Client: The target is the outer membrane lipoprotein carrier protein LolA from Synechococcales.

Target sequence: MSRALRASLVSLLLGSALALPLSGRAVTQAPFDLSERLETALNQSEGNVAALKSLFTPEQFAGLEERYRLFSSRFPQLNWSVRPGTATSDGRSTMQISVSGRRQQDGLSYSFYANQRLAVTTDSGLITNQEILSDQSVMTTAKESLPISLLIPDSVLTGSRYDVDVVVDKPLGDALLAGGLIALTPEQVLGQESPDIQLQPLGGGGLFKSVQAPFQPGIQTWAALLVHPEGVVSVSKQVRVVDDKRQLQP

Starting minibinder: MSEREKRLRAFIRAFLDFDIFNDAYPALFFNESILENLEEFLEKHKDEISAEDRENMAEILFKIIKDLLE

Structure prediction before any mutation:
Amino acid sequence: MSRALRASLVSLLLGSALALPLSGRAVTQAPFDLSERLETALNQSEGNVAALKSLFTPEQFAGLEERYRLFSSRFPQLNWSVRPGTATSDGRSTMQISVSGRRQQDGLSYSFYANQRLAVTTDSGLITNQEILSDQSVMTTAKESLPISLLIPDSVLTGSRYDVDVVVDKPLGDALLAGGLIALTPEQVLGQESPDIQLQPLGGGGLFKSVQAPFQPGIQTWAALLVHPEGVVSVSKQVRVVDDKRQLQP
Amino acid sequence: MSEREKRLRAFIRAFLDFDIFNDAYPALFFNESILENLEEFLEKHKDEISAEDRENMAEILFKIIKDLLE
């Protein structure tokens, strides 16, 4: 099931939660305890989905269960973090969601990190709609982190020029890195075909492109691969292409 | 659909499908084309990369592809 079919705009501002001594919560009008319940549910081990299922309508959950179980089986040491975020300009509640994980396989040590800002709509305490406002992920096989900065905007206007920069902040040694950077269409993301990414040397300390955004609104995903003698780094980052300046800062 | 393609799609789904989140994941890069592209890169730059480093880069990428296809 395509995630593109689930990208919908639904606006419902949930009422503010009153917390004893916490005055800052009135600013966001965050969902009740949704962030805490989702975090707890996501951190249940070994694909136990009962708590997670209780947070979604059956329709929303049907596609989620299989994906959550598969992801959890691949990264048995996952750690999820969910925090309430600032409401969107159209009044939707948001959550900042991140996940990290590790995997050992065949002499490789994988580390995974992903981070999203998600707009949500609830009805009767259940998540009924969601929209990804920002998203990035990184996977590495190096034991030490490769210090990389992703300088890629979350949103751009249709037809505008923008920079896509993947910067290696500190070399791991004197070795030449191979790198590739490519845009993915929504169709490619849905698994129609793996892209043919060409590799180039990182002589300037990163991967750098200046590009023109599509003239139609949509999602453009950037994917990067960096290969070093001591490990590989894979990156994805979503760019929302919008035709209204107000949507640039949702 | 070949068994390799089925496993790759299942792996991609597992990485893309924590469903509140992005469909995309860099695992989409890990195929035979990327390994061939790395080998072309390594040959083109062989005067700049030691034989040991070239072997390590190719081995690491191959192991990742093998793991992803399982």

Consultant: Every structure and change in binding here is computed rather than measured.

Client: What do p.Asp23Thr and p.Pro26Arg do to the binder?

Consultant: Predicted binding is essentially unchanged. Loop residue Asp23 only grazes target Leu190, whereas threonine hydrogen-bonds to target Asp135. In helix 2, position 26 trades target Ser234 for Val189 as the binder shifts. Gains and losses may cancel, and the starting design remains the parent, the one further mutants build on.

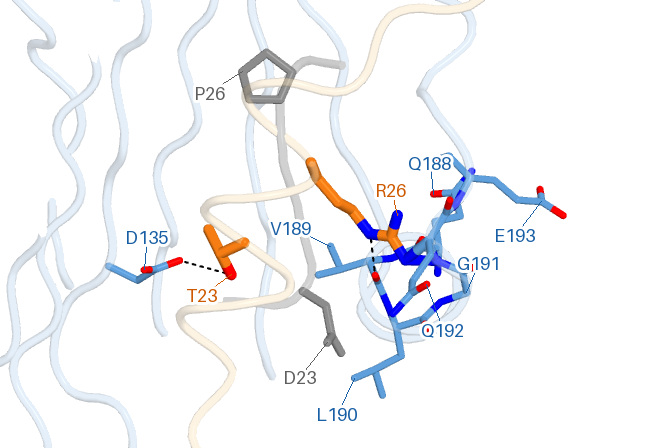
Mutations p.Asp23Thr and p.Pro26Arg, with old side chains gray, new ones orange and target residues, including Asp135 and Val189, blue. Dashes in these pictures mark polar contacts in a single prediction; the text follows the consensus of the predictions, so the two can differ.

Client: What about p.Leu38Pro with p.Asn56Arg?

Consultant: Computed binding goes down sharply. In the parent, Leu38 rests against target Leu199 and Val227, and Asn56 against target Pro229. The mutant cannot be placed reliably. Proline plausibly disrupts helix 3, though neither mutation is isolated.

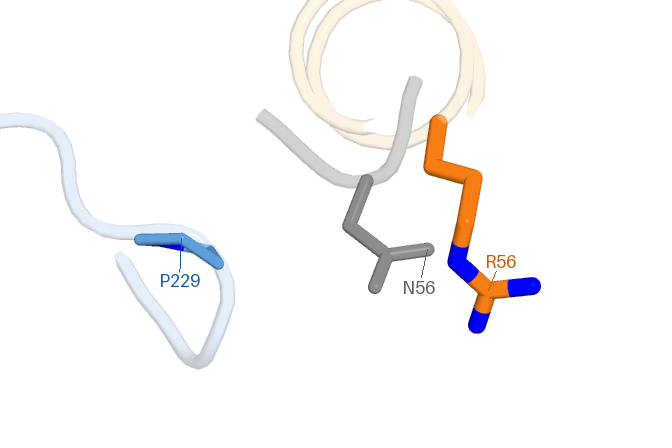
Mutation p.Asn56Arg beside target Pro229, overlaid on the parent's pose.

Client: And p.Phe30Leu with p.Leu38Phe?

Consultant: They are predicted to diminish binding. Phe30 in helix 2 spans target Met139, Leu225, Val232 and Ser234, while the smaller leucine reaches only Leu225. Binder position 38 keeps its partners, so lost hydrophobic packing at 30 seems the likelier cause.

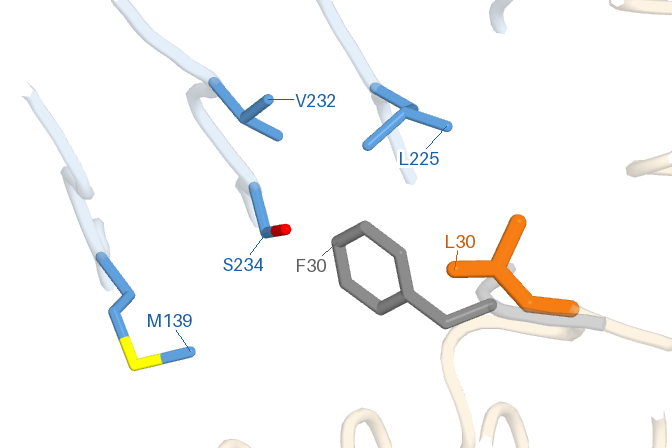
Mutation p.Phe30Leu among target Met139, Leu225, Val232 and Ser234.

Client: How do p.Phe18Asp, p.Phe41Met and p.Ile60Lys fare?

Consultant: Predicted binding is reduced. Loop residue Phe18 sits among target aromatics Phe71, Trp80 and Phe112; aspartate leaves them for Glu131 and Ile132. The binder's Met41 retains the old contacts, and Lys60 adds a hydrogen bond to the target's Pro229 backbone. A charge probably suits that aromatic pocket poorly.

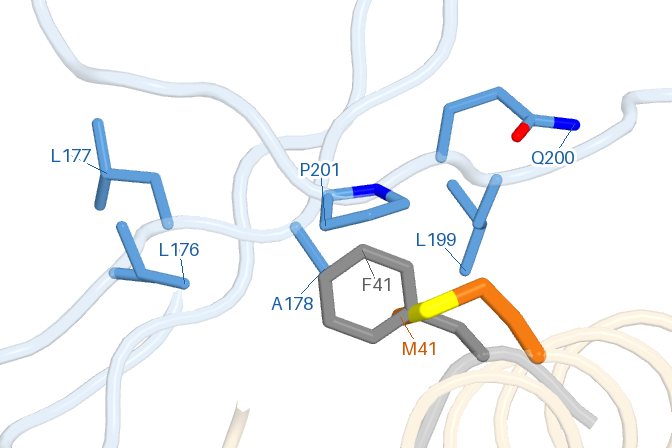
Mutation p.Phe41Met near target Ala178, Leu199, Gln200 and Pro201.

Client: What comes of p.Leu16Gly, p.Asn22Asp and p.Ile64Val?

Consultant: Computed binding goes up, and this mutant becomes the parent. In the binder's loop, Asp22 turns a glancing contact with target Gln238 into a hydrogen bond, while Gly16 removes a scarcely used side chain and may free the backbone. In helix 4, Val64 keeps target Tyr110 and Thr141 but loses Val232. No single mutation can take the credit.

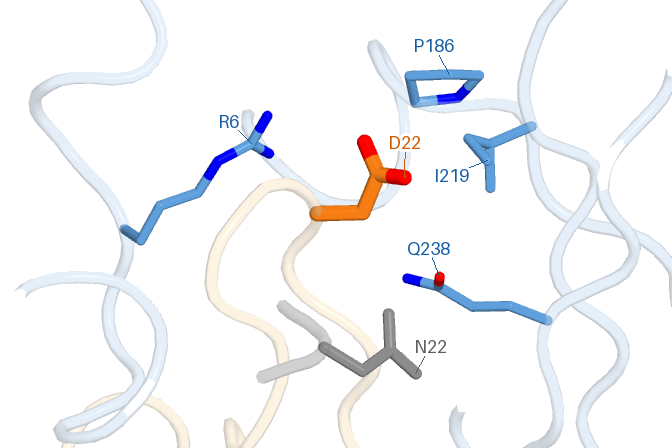
Mutation p.Asn22Asp near target Gln238, with the old binder overlaid on the new pose.

Client: What about p.Arg9Gln with p.Phe15Leu?

Consultant: They are predicted to be tolerated, but are not kept. Binder position 9 lets go of target Gln192, and position 15 of target Phe75, Phe112 and Met139. The pose shifts, and a new salt bridge from binder Glu70 to target Arg103 may compensate.

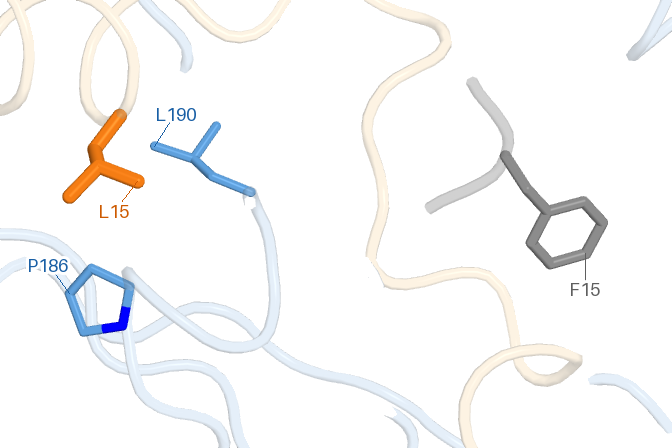
Mutation p.Phe15Leu with target Pro186 and Leu190, the old binder overlaid on the new pose.

Client: And p.Asn31Ala with p.Leu61His?

Consultant: These are predicted to be severely damaging, leaving no dependable model of the complex. Alanine cannot make loop residue Asn31's side-chain hydrogen bonds, and the parent's bond to target Ser194 is presumably lost. Leu61 merely brushes target Val232, so a polar histidine might instead disturb how helix 4 packs within the binder.

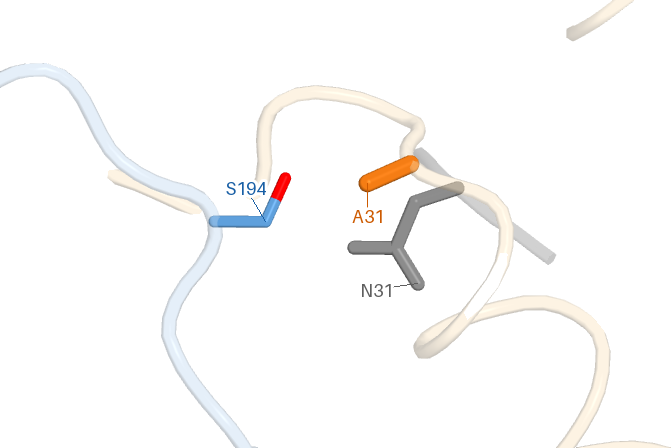
Mutation p.Asn31Ala beside target Ser194.

Client: What happens with p.Asp17Asn, p.Ala24Ile and p.Leu28Asn?

Consultant: Computed binding stays about level, so the parent stands. Binder Asn17 hardly reaches target Arg67, while the larger Ile24 gains packing against target Gln116 and Asp135. Also in helix 2, Asn28 exchanges nonpolar contacts with target Leu184 and Pro195 for a backbone hydrogen bond to Ser194, apparently an even trade.

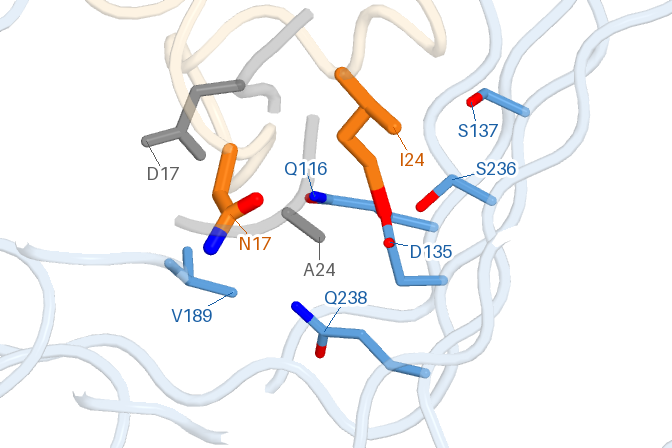
Mutations p.Ala24Ile and p.Asp17Asn with target Gln116 and Asp135, the old binder overlaid on the new pose.

Client: How about p.Arg9Thr, p.Ser33Ile and p.Val64Ile?

Consultant: Predicted binding is little changed, and none carries forward. Binder Thr9 gains a hydrogen bond to target Gln192, while Ile33, lacking serine's hydroxyl, loses one to target Asp196. Binder Ile64 recovers target Val232, and either branched side chain seems acceptable there.

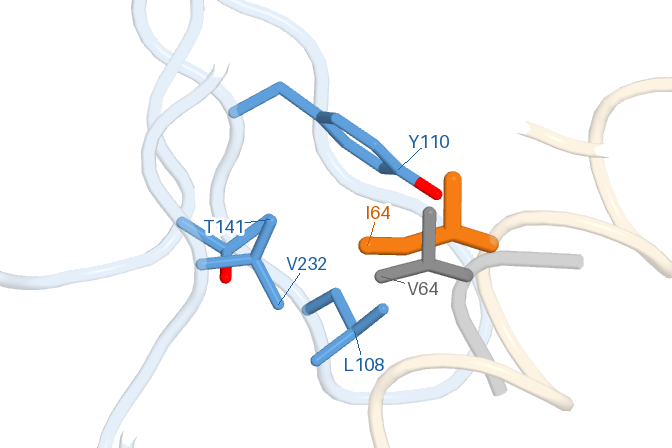
Mutation p.Val64Ile near target Tyr110, Thr141 and Val232.

Client: What do p.Phe18Leu and p.Asp53Phe do?

Consultant: They are predicted to destabilize the complex. Binder position 18 moves from target Trp80 and Ile97 to Leu64 and Arg67. In helix 4, Phe53 meets target Pro229 just as aspartate does, perhaps exposing a greasy ring for no return.

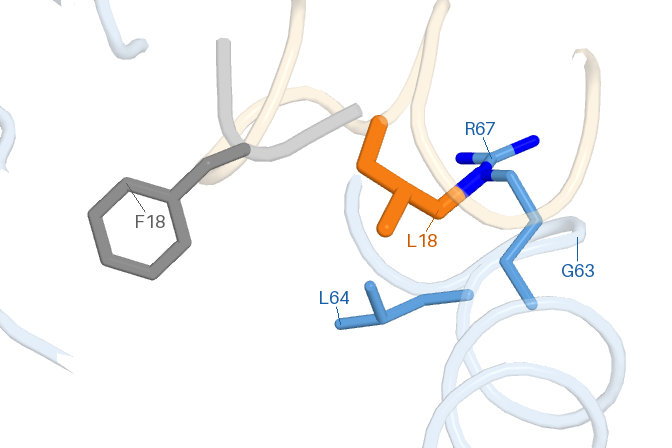
Mutation p.Phe18Leu near target Leu64 and Arg67, with the old binder overlaid on the new pose.

Client: And p.Phe18Leu with p.Asp17Ser instead?

Consultant: That pairing is predicted to be tolerated, though the parent stays. Binder Ser17 skims target Arg67, Leu18 settles against target Phe71, and binder Ile20 picks up target Trp80. Leucine can evidently serve at 18, which casts suspicion on p.Asp53Phe in the previous mutant.

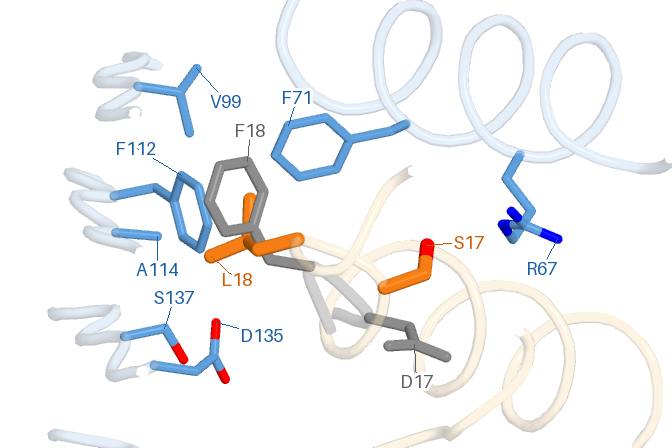
Mutations p.Phe18Leu and p.Asp17Ser near target Arg67 and Phe71.

Client: What about p.Ile12Gly with p.Ala14Val?

Consultant: They are predicted to boost binding, giving a new parent. Ile12 in helix 1 has no lasting target contact, and glycine just grazes target Leu190. Loop position 14 moves from target Leu70 and Phe71 to Gly63 and Arg67, while binder Pro26 gains target Val189. The shifted pose loses packing too, so contacts do not clearly explain the gain.

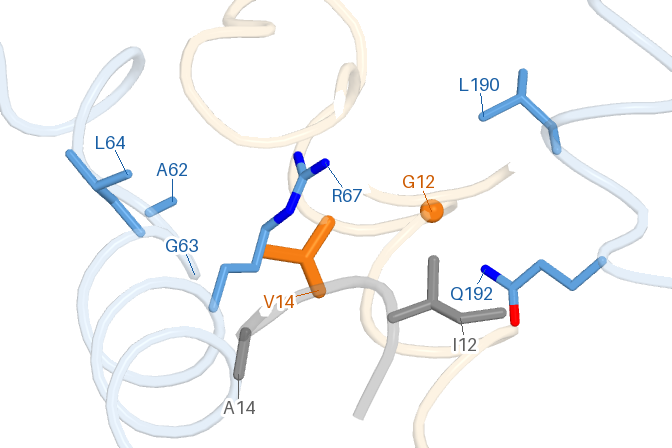
Mutations p.Ala14Val and p.Ile12Gly with target Gly63, Arg67 and Leu190, the old binder overlaid on the new pose.

Client: How do p.Phe21Asn and p.Tyr25Trp fare?

Consultant: Computed binding goes down. Loop residue Phe21 fills a hydrophobic pocket of target Leu42, Leu64, Tyr68 and Trp80, which the small, polar asparagine abandons. Binder Tyr25 scarcely meets target Val189 and tryptophan finds no stable partner, so losing Phe21 probably matters more.

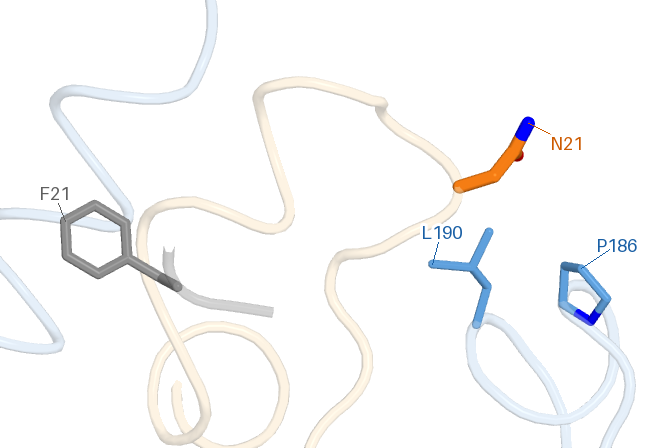
Mutation p.Phe21Asn with target Pro186 and Leu190, the old binder overlaid on the new pose.

Client: And p.Asp17Met with p.Leu61Ala?

Consultant: Predicted binding is reduced. Binder Met17 reaches target Tyr68 and Trp80, unlike aspartate, but Ala61 loses leucine's faint contacts with target Val227 and Val232. Nearby, binder Asp67 loses hydrogen bonds to target Arg103 and Gln105. Leu61 may help hold helix 4 in place.

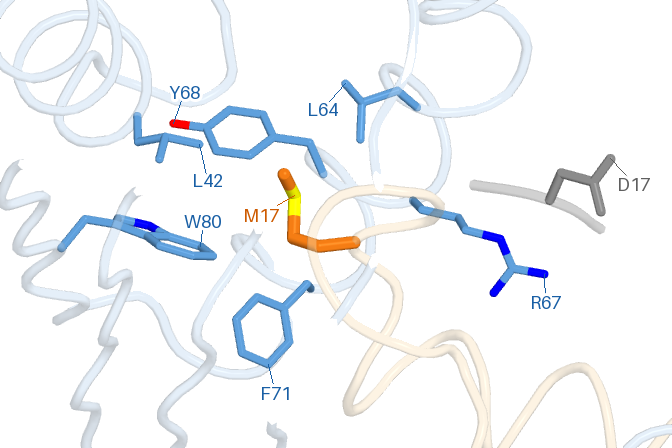
Mutation p.Asp17Met near target Tyr68 and Trp80, with the old binder overlaid on the new pose.

Client: What comes of p.Tyr25Trp with p.Pro26Glu?

Consultant: The pair is predicted to be advantageous, and both enter the parent. Binder Trp25 now lays its broad ring against target Phe75, Phe112 and Met139, with a backbone hydrogen bond to Ser234. Binder Glu26 leaves proline's site around target Leu184 and Val189 for a salt bridge with Arg74. Since tryptophan finds no partner alongside p.Phe21Asn, its fit seems to depend on its neighbours and the shifted pose.

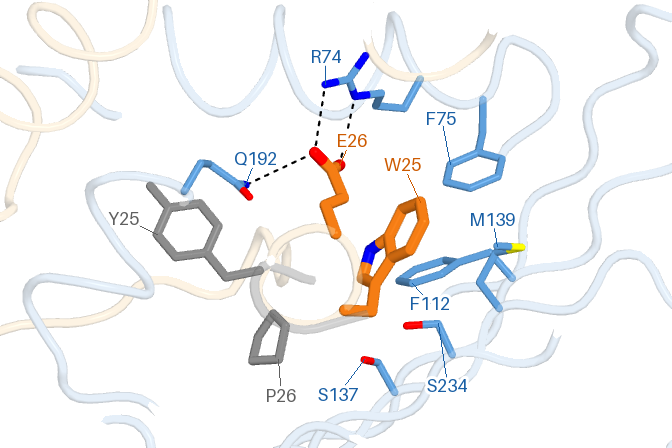
Mutations p.Tyr25Trp and p.Pro26Glu with target Arg74, Phe75, Phe112 and Met139, the old binder overlaid on the new pose.

Client: What about p.Arg9Ile with p.Ile60Lys?

Consultant: Computed binding hardly moves, and neither is kept. Binder position 9 has no persistent contact either way. Lys60 keeps target Gly231 and trades Glu230 and Val232 for Leu108 and a hydrogen bond to the Pro229 backbone. Its long aliphatic stem may stand in for isoleucine.

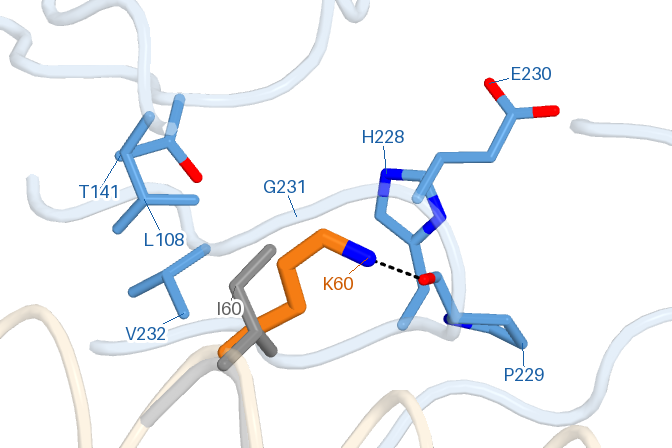
Mutation p.Ile60Lys near target Leu108, Pro229 and Gly231.

Client: Which design is best overall?

Consultant: The one carrying p.Ile12Gly, p.Ala14Val, p.Leu16Gly, p.Asn22Asp, p.Tyr25Trp, p.Pro26Glu and p.Ile64Val. Its predicted binding is greatly improved over the start, and its interface is modelled with confidence.

Final sequence: MSEREKRLRAFGRVFGDFDIFDDAWEALFFNESILENLEEFLEKHKDEISAEDRENMAEILFKVIKDLLE

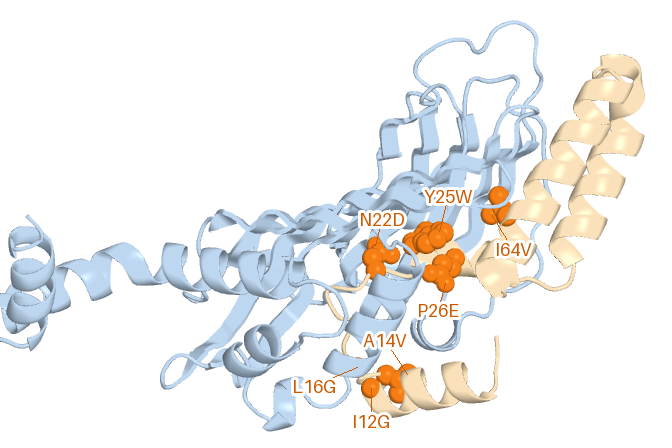
The final complex, with the target pale blue, the binder pale orange and side chains that differ from the start as orange spheres.

Client: So what does LolA want from a binder?

Consultant: The predictions favor large hydrophobic side chains on its nonpolar patches: binder Phe21 by target Tyr68 and Trp80, Trp25 by target Phe75 and Phe112, and Phe29 by target Met139 and Leu225. Binder position 18 seems best nonpolar, and Leu38 and Phe41 cover target Leu199.

They also favor matched polar partners: binder Glu26 with target Arg74, binder Asp19 and Asp23 with target Arg67, and binder Asn31 with target Ser194.

They argue against making binder positions 18 or 21 polar, putting proline in helix 3 or phenylalanine at 53, shrinking Phe30 in the starting pose, and replacing Asn31 or Leu61. Because the mutations come in groups and the pose often moves, each of these remains an inference.